Mutating an antibody Fv against an HxlR-type helix-turn-helix protein

The starting design is an antibody Fv that sits across helices, strands and loops of an HTH hxlR-type domain-containing protein from Bacillales.

Target: MNSPYSQKIVQPDISLTICGYSKVLEIVSNKWTGLVIYAMEDGIIRYGDMRRRIEGISKKMLTQTLRQLERDGLVNRKITPAVPPIVEYSLSGLGESLLVPMKALNQWTKENYSQVELARENYDRINSGE

Starting design: VH: EVQLVESGGGLVQPGGSLRLSCAASGFTFSKYEMNWVRQAPGKGLEWVSWISQGGDRSYYADSVKGRFTISRDNAKNSLSLQMNSLRDEDTAVYYCAREREYDYGETISVWGQGTTVTVSS VL: DIQMTQSPSSVSASVGDRVTITCRASQGIYDQLAWYQQKPGKAPKFLIYAASRLQSGVPSRFSGSGSGTDFTLTISSLQPEDFATYYCLQDYDDSYTFGGGTKVEIK

In silico complex, binder last:
Amino acid sequence: MNSPYSQKIVQPDISLTICGYSKVLEIVSNKWTGLVIYAMEDGIIRYGDMRRRIEGISKKMLTQTLRQLERDGLVNRKITPAVPPIVEYSLSGLGESLLVPMKALNQWTKENYSQVELARENYDRINSGE
Amino acid sequence: EVQLVESGGGLVQPGGSLRLSCAASGFTFSKYEMNWVRQAPGKGLEWVSWISQGGDRSYYADSVKGRFTISRDNAKNSLSLQMNSLRDEDTAVYYCAREREYDYGETISVWGQGTTVTVSS
Amino acid sequence: DIQMTQSPSSVSASVGDRVTITCRASQGIYDQLAWYQQKPGKAPKFLIYAASRLQSGVPSRFSGSGSGTDFTLTISSLQPEDFATYYCLQDYDDSYTFGGGTKVEIK
């Protein structure tokens, strides 16, 4: 006998691994990854220039970030034969396309984060046991 | 031709101070990070300190942190190491060293001839 | 700090011998390792960067290999001018670390 009101058994249908969305979130949520991508938004740049532009970044962190971005196809590395070799970095087409959603999120933050802060402060005041 | 020439070494008593200098020529000094590396008699190389192109960031080996100060004067093409509270174990040849870029970083590429610091009573 | 363990501490060899020197990092450093040669009373000489890339003017008998934590410097046929002390350097971290050195001396 079929009941029109049978409740479906709910199975987990939200996964962090579906379609790579959670993997991309890991990329863009890293503080240094975003800053390194922004350092290349105006075009080709060298390692030393990136290190100078990004306040507080260590060699270890810049290197890890650049290697990961290259591994994910977001950054191109160009080596020009010379003595010493000239090594330059730029965003790939895929990397440039990622700037669009990143800039949209940044703009939302710029417009709305003060409201987030106010809501947090109000919550904390009410729920701090005062 | 790239040259790094250290000076200011000498004999100093424990607890004393000394200032090393390195004169750079043959390249655009302000475009390169710089290092001091030392070598105690009969011992291996020990990295001492690093300074950024503009002089706004520096790192130190734990063995010298708080006692040594690296600085640079890009107008004079000069690197310096102020060494305070000197100890017997600071006795070494001190090398000025220039970095260069490669793929994912920088490495030490050019060395000066060294200047000798002896800490002894 | 990233510790660099270099071995052997010394090796006795004859001209024409193949010499292999190893360097081991306490953590992964990709290929960010350099090699230097130092003769008594002289400043170190830059040999290899990025684990395997020969600096201009370095003889082709020198080669480097490795990535991650384990690295080697090889001299394929030792020459009289190669008797020296060799150092590895990790240039991955802000705090650079040299290996302890390997003295290559006449047998």

Structures and outcomes are computed, not measured: every verdict on binding comes from rating a predicted interface. Antibody residues carry H: or L: for the heavy or light chain, and target residues have no prefix. Numbering runs sequentially along each chain rather than following an antibody scheme.

The site is rich in arginine and lysine, and the Fv meets it with acidic and aromatic side chains. CDR-H3 reaches from Arg46 to Arg77 and Tyr89, CDR-H2 lies beside Arg51 and Arg52, and CDR-L1 and CDR-L3 follow the helix bearing Lys59 through Arg67. Each candidate is made from, and compared with, the current lead, initially this design.

The first candidate combines H:G105V and L:D94G. H:Gly105 only grazes Tyr47, whereas L:Asp94 forms a salt bridge with Arg51, rests against Ser58 and hydrogen-bonds to the Lys59 backbone. The pair is predicted to impair binding severely, and no reliable pose emerges. Glycine removes the carboxylate and valine may strain CDR-H3, but their effects cannot be separated.

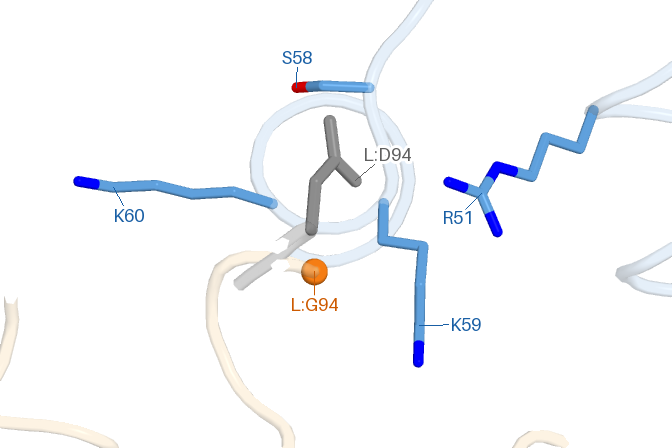
L:D94G, overlaid on the earlier design's pose near Arg51, Ser58 and Lys59, with the old side chain gray, the new one orange and target residues blue. Throughout, dashed lines are the polar contacts of just the one model drawn; the description keeps to bonds found in a majority of the models.

The next candidate carries H:Y59F and L:Y92E. H:Tyr59 brushes Arg51 and Ser58, while L:Tyr92 lies against Lys60 and Thr63 and hydrogen-bonds to Gln64. These mutations are predicted to impair binding. The Fv cannot be placed with confidence; losing the more engaged light-chain ring is a plausible, unproven cause.

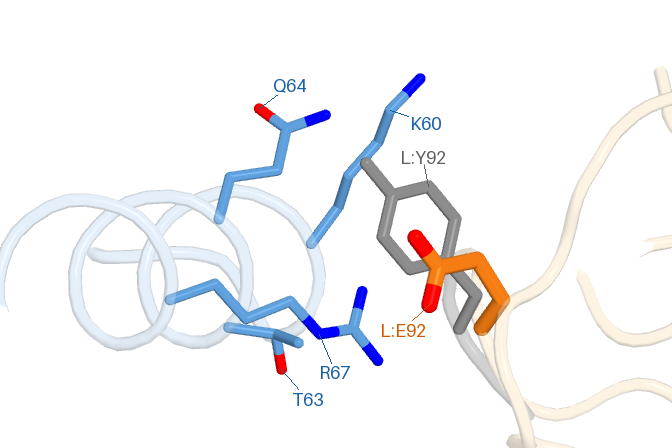
L:Y92E beside Lys60, Thr63, Gln64 and Arg67.

H:Y104N replaces a CDR-H3 tyrosine nestled among Thr63, Leu66, Arg67, Arg77 and Tyr89. It hydrogen-bonds to Glu70 and Arg77 and, through its backbone, to Thr63. Predicted binding is essentially unchanged, and the lead stays. Asparagine keeps only the backbone bond. Elsewhere, H:Glu99 pairs with Lys59, H:Asp103 meets Val87, and H:Glu101 leaves Arg46 and Gly48 for Arg52. These adjustments may offset the lost packing.

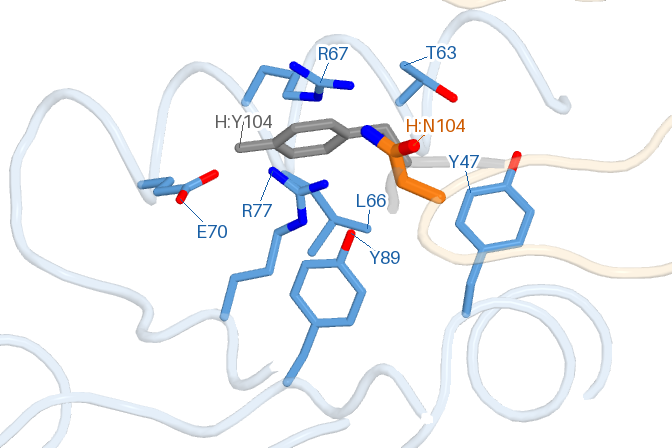
H:Y104N among Thr63, Leu66, Arg67, Glu70, Arg77 and Tyr89.

Also in CDR-H3, H:E101Y and H:D103F exchange acids for aromatics. H:Glu101 pairs with Arg46 and bonds to the Gly48 backbone; H:Asp103 pairs with Arg77 and bonds through its own backbone to Tyr89. Together they are predicted to impair binding greatly. No dependable pose results, but removing negative charge opposite these arginines is a likely cost.

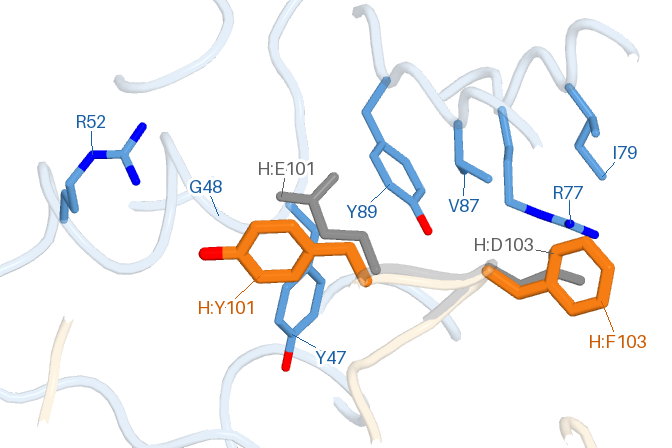
H:E101Y and H:D103F near Gly48, Arg52, Arg77 and Tyr89.

In CDR-L2, L:R53M removes a positive charge lying close to Arg77. The prediction hardly moves, so the mutation is not kept. Methionine finds no lasting contact, and the apparent repulsion probably costs little.

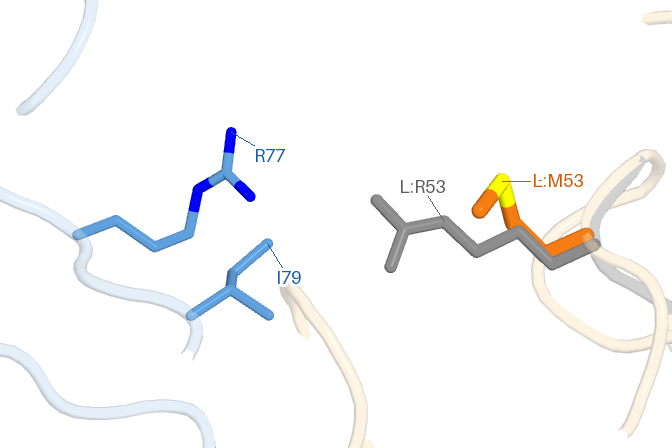
L:R53M near Arg77 and Ile79.

Another candidate joins H:R57E with H:E106D. H:Arg57 bonds to the backbones of Arg51 and Ile57 despite sharing Arg51's charge. H:Glu106 forms a salt bridge with Arg51 and bonds through its backbone to Lys59. This combination is predicted to impair binding, and its pose is uncertain. Lost backbone bonds or aspartate's shorter reach could outweigh the better charge match.

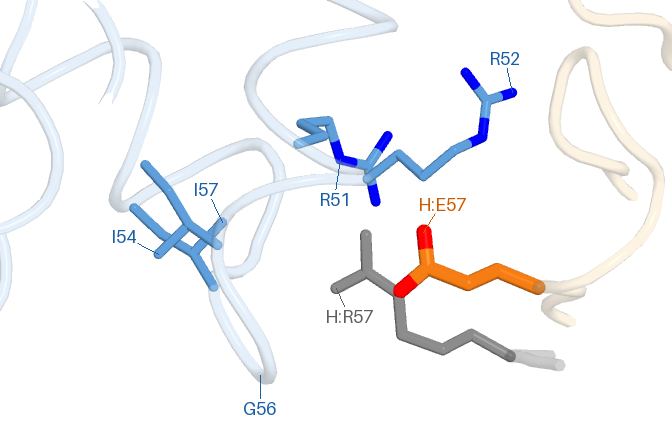
H:R57E beside Arg51, Arg52, Gly56 and Ile57.

H:E106F turns that same glutamate, the partner of Arg51 and Lys59, into an aromatic residue. It is predicted to improve binding greatly, and this candidate becomes the current lead. The ring settles against Tyr47, Gly48 and Arg51. H:Glu101 and H:Tyr104 gain hydrogen bonds to Tyr47 and H:Asp103 reaches Val87, although L:Tyr96 loses its packing against Lys59. A ring probably covers this surface better than a carboxylate, while L:Asp94 still supplies Arg51 with a countercharge.

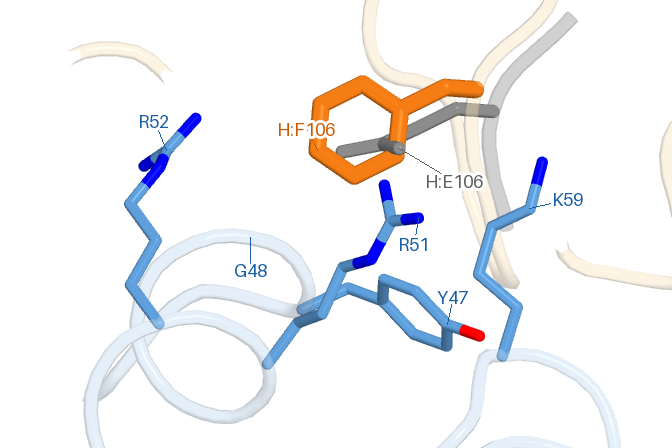
H:E106F with Tyr47, Gly48, Arg51 and Lys59.

On this background, L:D31E lengthens the acid paired with Arg67, and L:D94Y replaces the one touching Arg51, Ser58 and Lys59. A large impairment of binding is predicted, with no trustworthy pose. Both candidates lacking L:Asp94 fare badly, which suggests that it matters, though neither changes it alone.

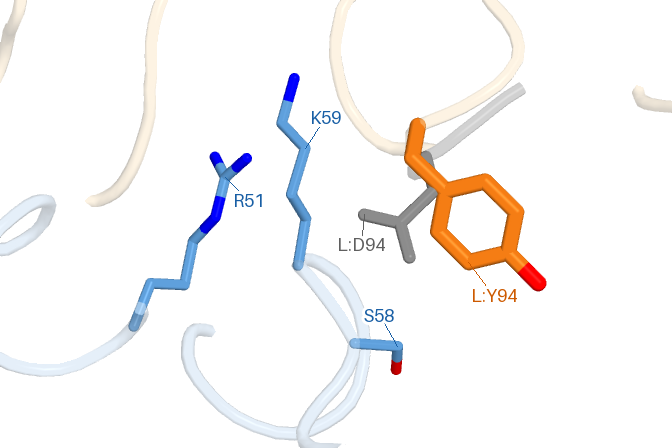
L:D94Y beside Arg51, Ser58 and Lys59.

H:Y104F removes just the hydroxyl that bonds to Glu70 and Arg77. Binding is predicted to stay about level, and the lead keeps tyrosine. Phenylalanine preserves the ring packing and the backbone bond to Thr63, but not the bonds to Glu70, Arg77 or Tyr47, which therefore seem to add little.

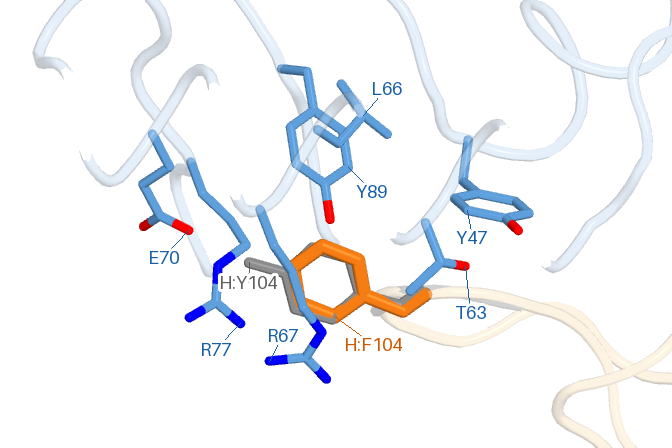
H:Y104F among Thr63, Leu66, Glu70, Arg77 and Tyr89.

The following candidate couples H:Y104F with L:Y96W, which replaces a CDR-L3 tyrosine hydrogen-bonded to Lys59. It is predicted to impair binding. Tryptophan only skims Lys59, the backbones of L:Asp91 and L:Asp93 lose their bonds to that lysine, and H:Phe106 loses contact with Arg51. Since H:Y104F alone is neutral, tryptophan is the likely cause, perhaps because its bulk disturbs the loop around Lys59.

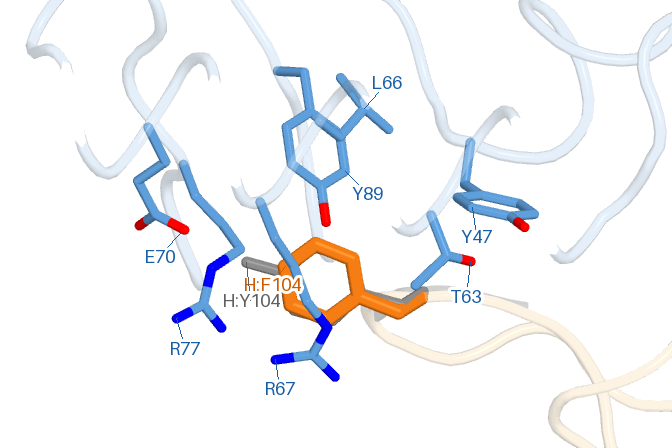
H:Y104F in the paired candidate, with Tyr47, Thr63, Arg67 and Arg77.

H:Y104V puts a short, branched side chain in place of the ring lying between Thr63 and Tyr89. The mutation is predicted to impair binding sharply. Valine touches Tyr47, Thr63 and Arg77 but loses Leu66, Arg67, Tyr89 and the hydrogen bonds. Size alone is a poor explanation, because asparagine is tolerated, albeit in the earlier lead. Both tolerated replacements retain the backbone bond to Thr63, which valine's branching near the main chain may disfavor.

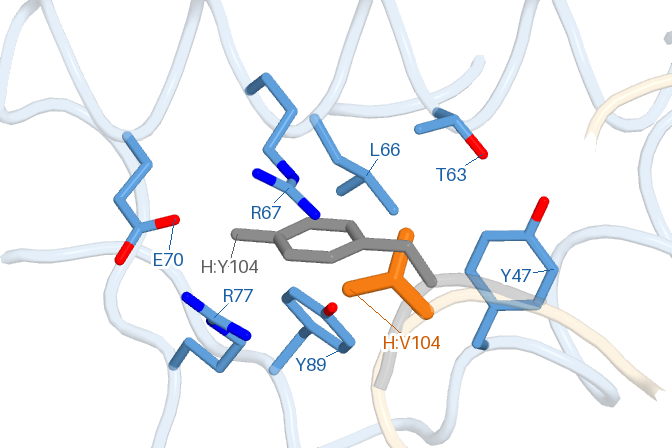
H:Y104V among Tyr47, Thr63, Leu66, Arg77 and Tyr89.

In CDR-L1, L:Y30H alters a tyrosine resting on Thr63 and Arg67. Here the predicted impairment is large. Histidine keeps Arg67 but loses Thr63, while H:Tyr104 gains packing against Tyr47. A smaller, more polar ring may cover the helix less well, though the contacts hardly explain so large an effect.

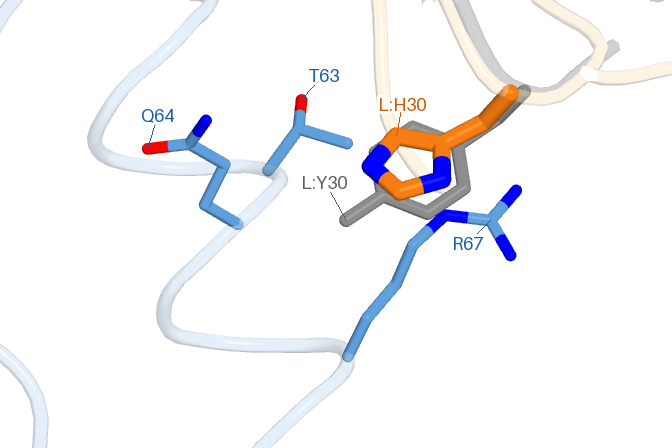
L:Y30H beside Thr63, Gln64 and Arg67.

H:Q53S and H:R57K change CDR-H2, where H:Gln53 leans on Arg52 and H:Arg57 bonds to the Arg51 backbone. The pair is predicted to impair binding. Serine barely reaches Arg52, and lysine makes only glancing contact with Arg51 and Gly56. Either loss could be responsible.

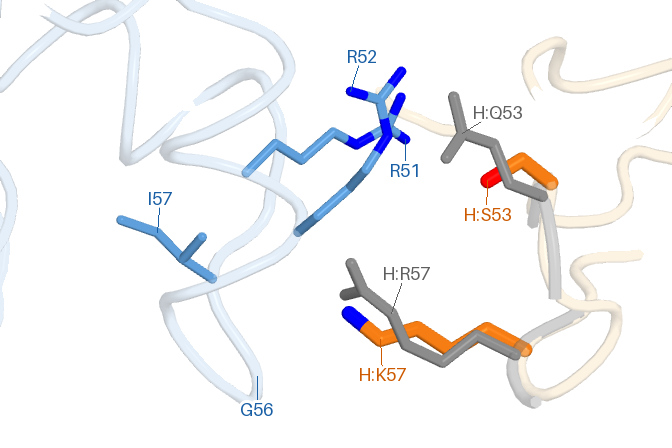
H:Q53S and H:R57K near Arg51, Arg52, Gly56 and Ile57.

H:R100L comes with L:Q32N. H:Arg100 lies against Pro84, and L:Gln32 lightly touches Thr63 and Arg67. This candidate is predicted to improve binding and takes over as the current lead. Leucine keeps the Pro84 contact, asparagine grazes only Thr63, and H:Tyr104 loses its backbone bond to Tyr47. These contacts show no clear gain. An uncharged, nonpolar residue may suit a proline on a basic surface, but neither mutation can be credited alone.

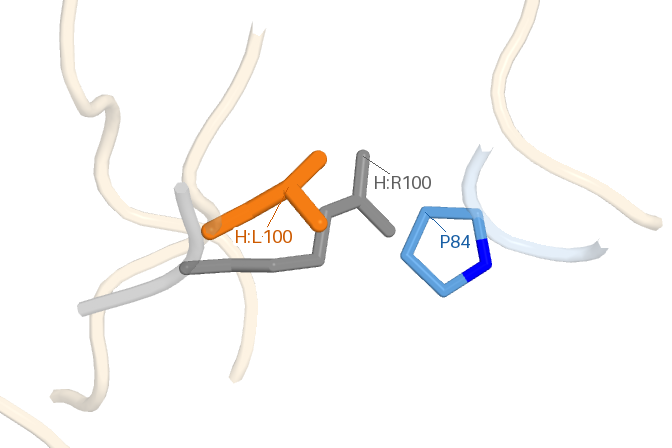
H:R100L beside Pro84.

The best design overall carries H:E106F, H:R100L and L:Q32N. It is predicted to bind far better than the start, with moderate confidence in the modelled interface.

Final design: VH: EVQLVESGGGLVQPGGSLRLSCAASGFTFSKYEMNWVRQAPGKGLEWVSWISQGGDRSYYADSVKGRFTISRDNAKNSLSLQMNSLRDEDTAVYYCARELEYDYGFTISVWGQGTTVTVSS VL: DIQMTQSPSSVSASVGDRVTITCRASQGIYDNLAWYQQKPGKAPKFLIYAASRLQSGVPSRFSGSGSGTDFTLTISSLQPEDFATYYCLQDYDDSYTFGGGTKVEIK

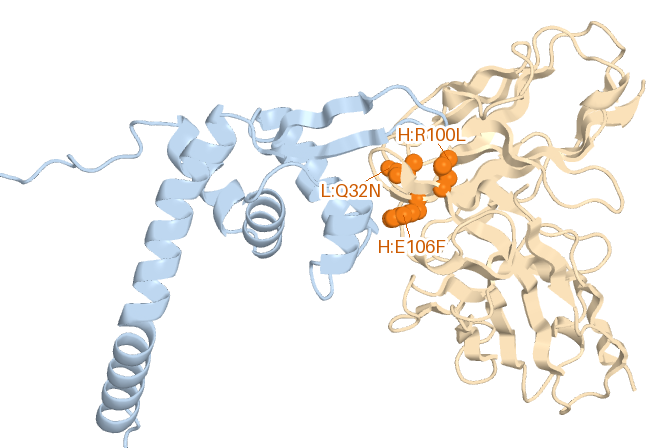
The whole final complex, with the target pale blue, the Fv pale orange and side chains that differ from the start as orange spheres.

Against this target, the predictions favor aromatic packing surrounded by well-placed acids. They favor phenylalanine at H:106 against Tyr47, Gly48 and Arg51, and tyrosines at L:30, L:96 and probably L:92 along the helix from Lys59 to Arg67. H:104 accepts tyrosine or phenylalanine, and its backbone bond to Thr63 appears more important than its hydroxyl.

Paired mutations give less direct support for keeping the acids at H:101, H:103, L:31 and L:94, opposite Arg46, Arg77, Arg67 and Arg51 respectively. The same caution applies to retaining H:Gln53 and H:Arg57, and to using H:Leu100 with L:Asn32. The predictions argue against valine at H:104, histidine at L:30 and tryptophan at L:96. They also discourage designing by charge alone: removing a like charge at L:53 makes little difference, while the largest predicted gain trades a salt bridge for a ring.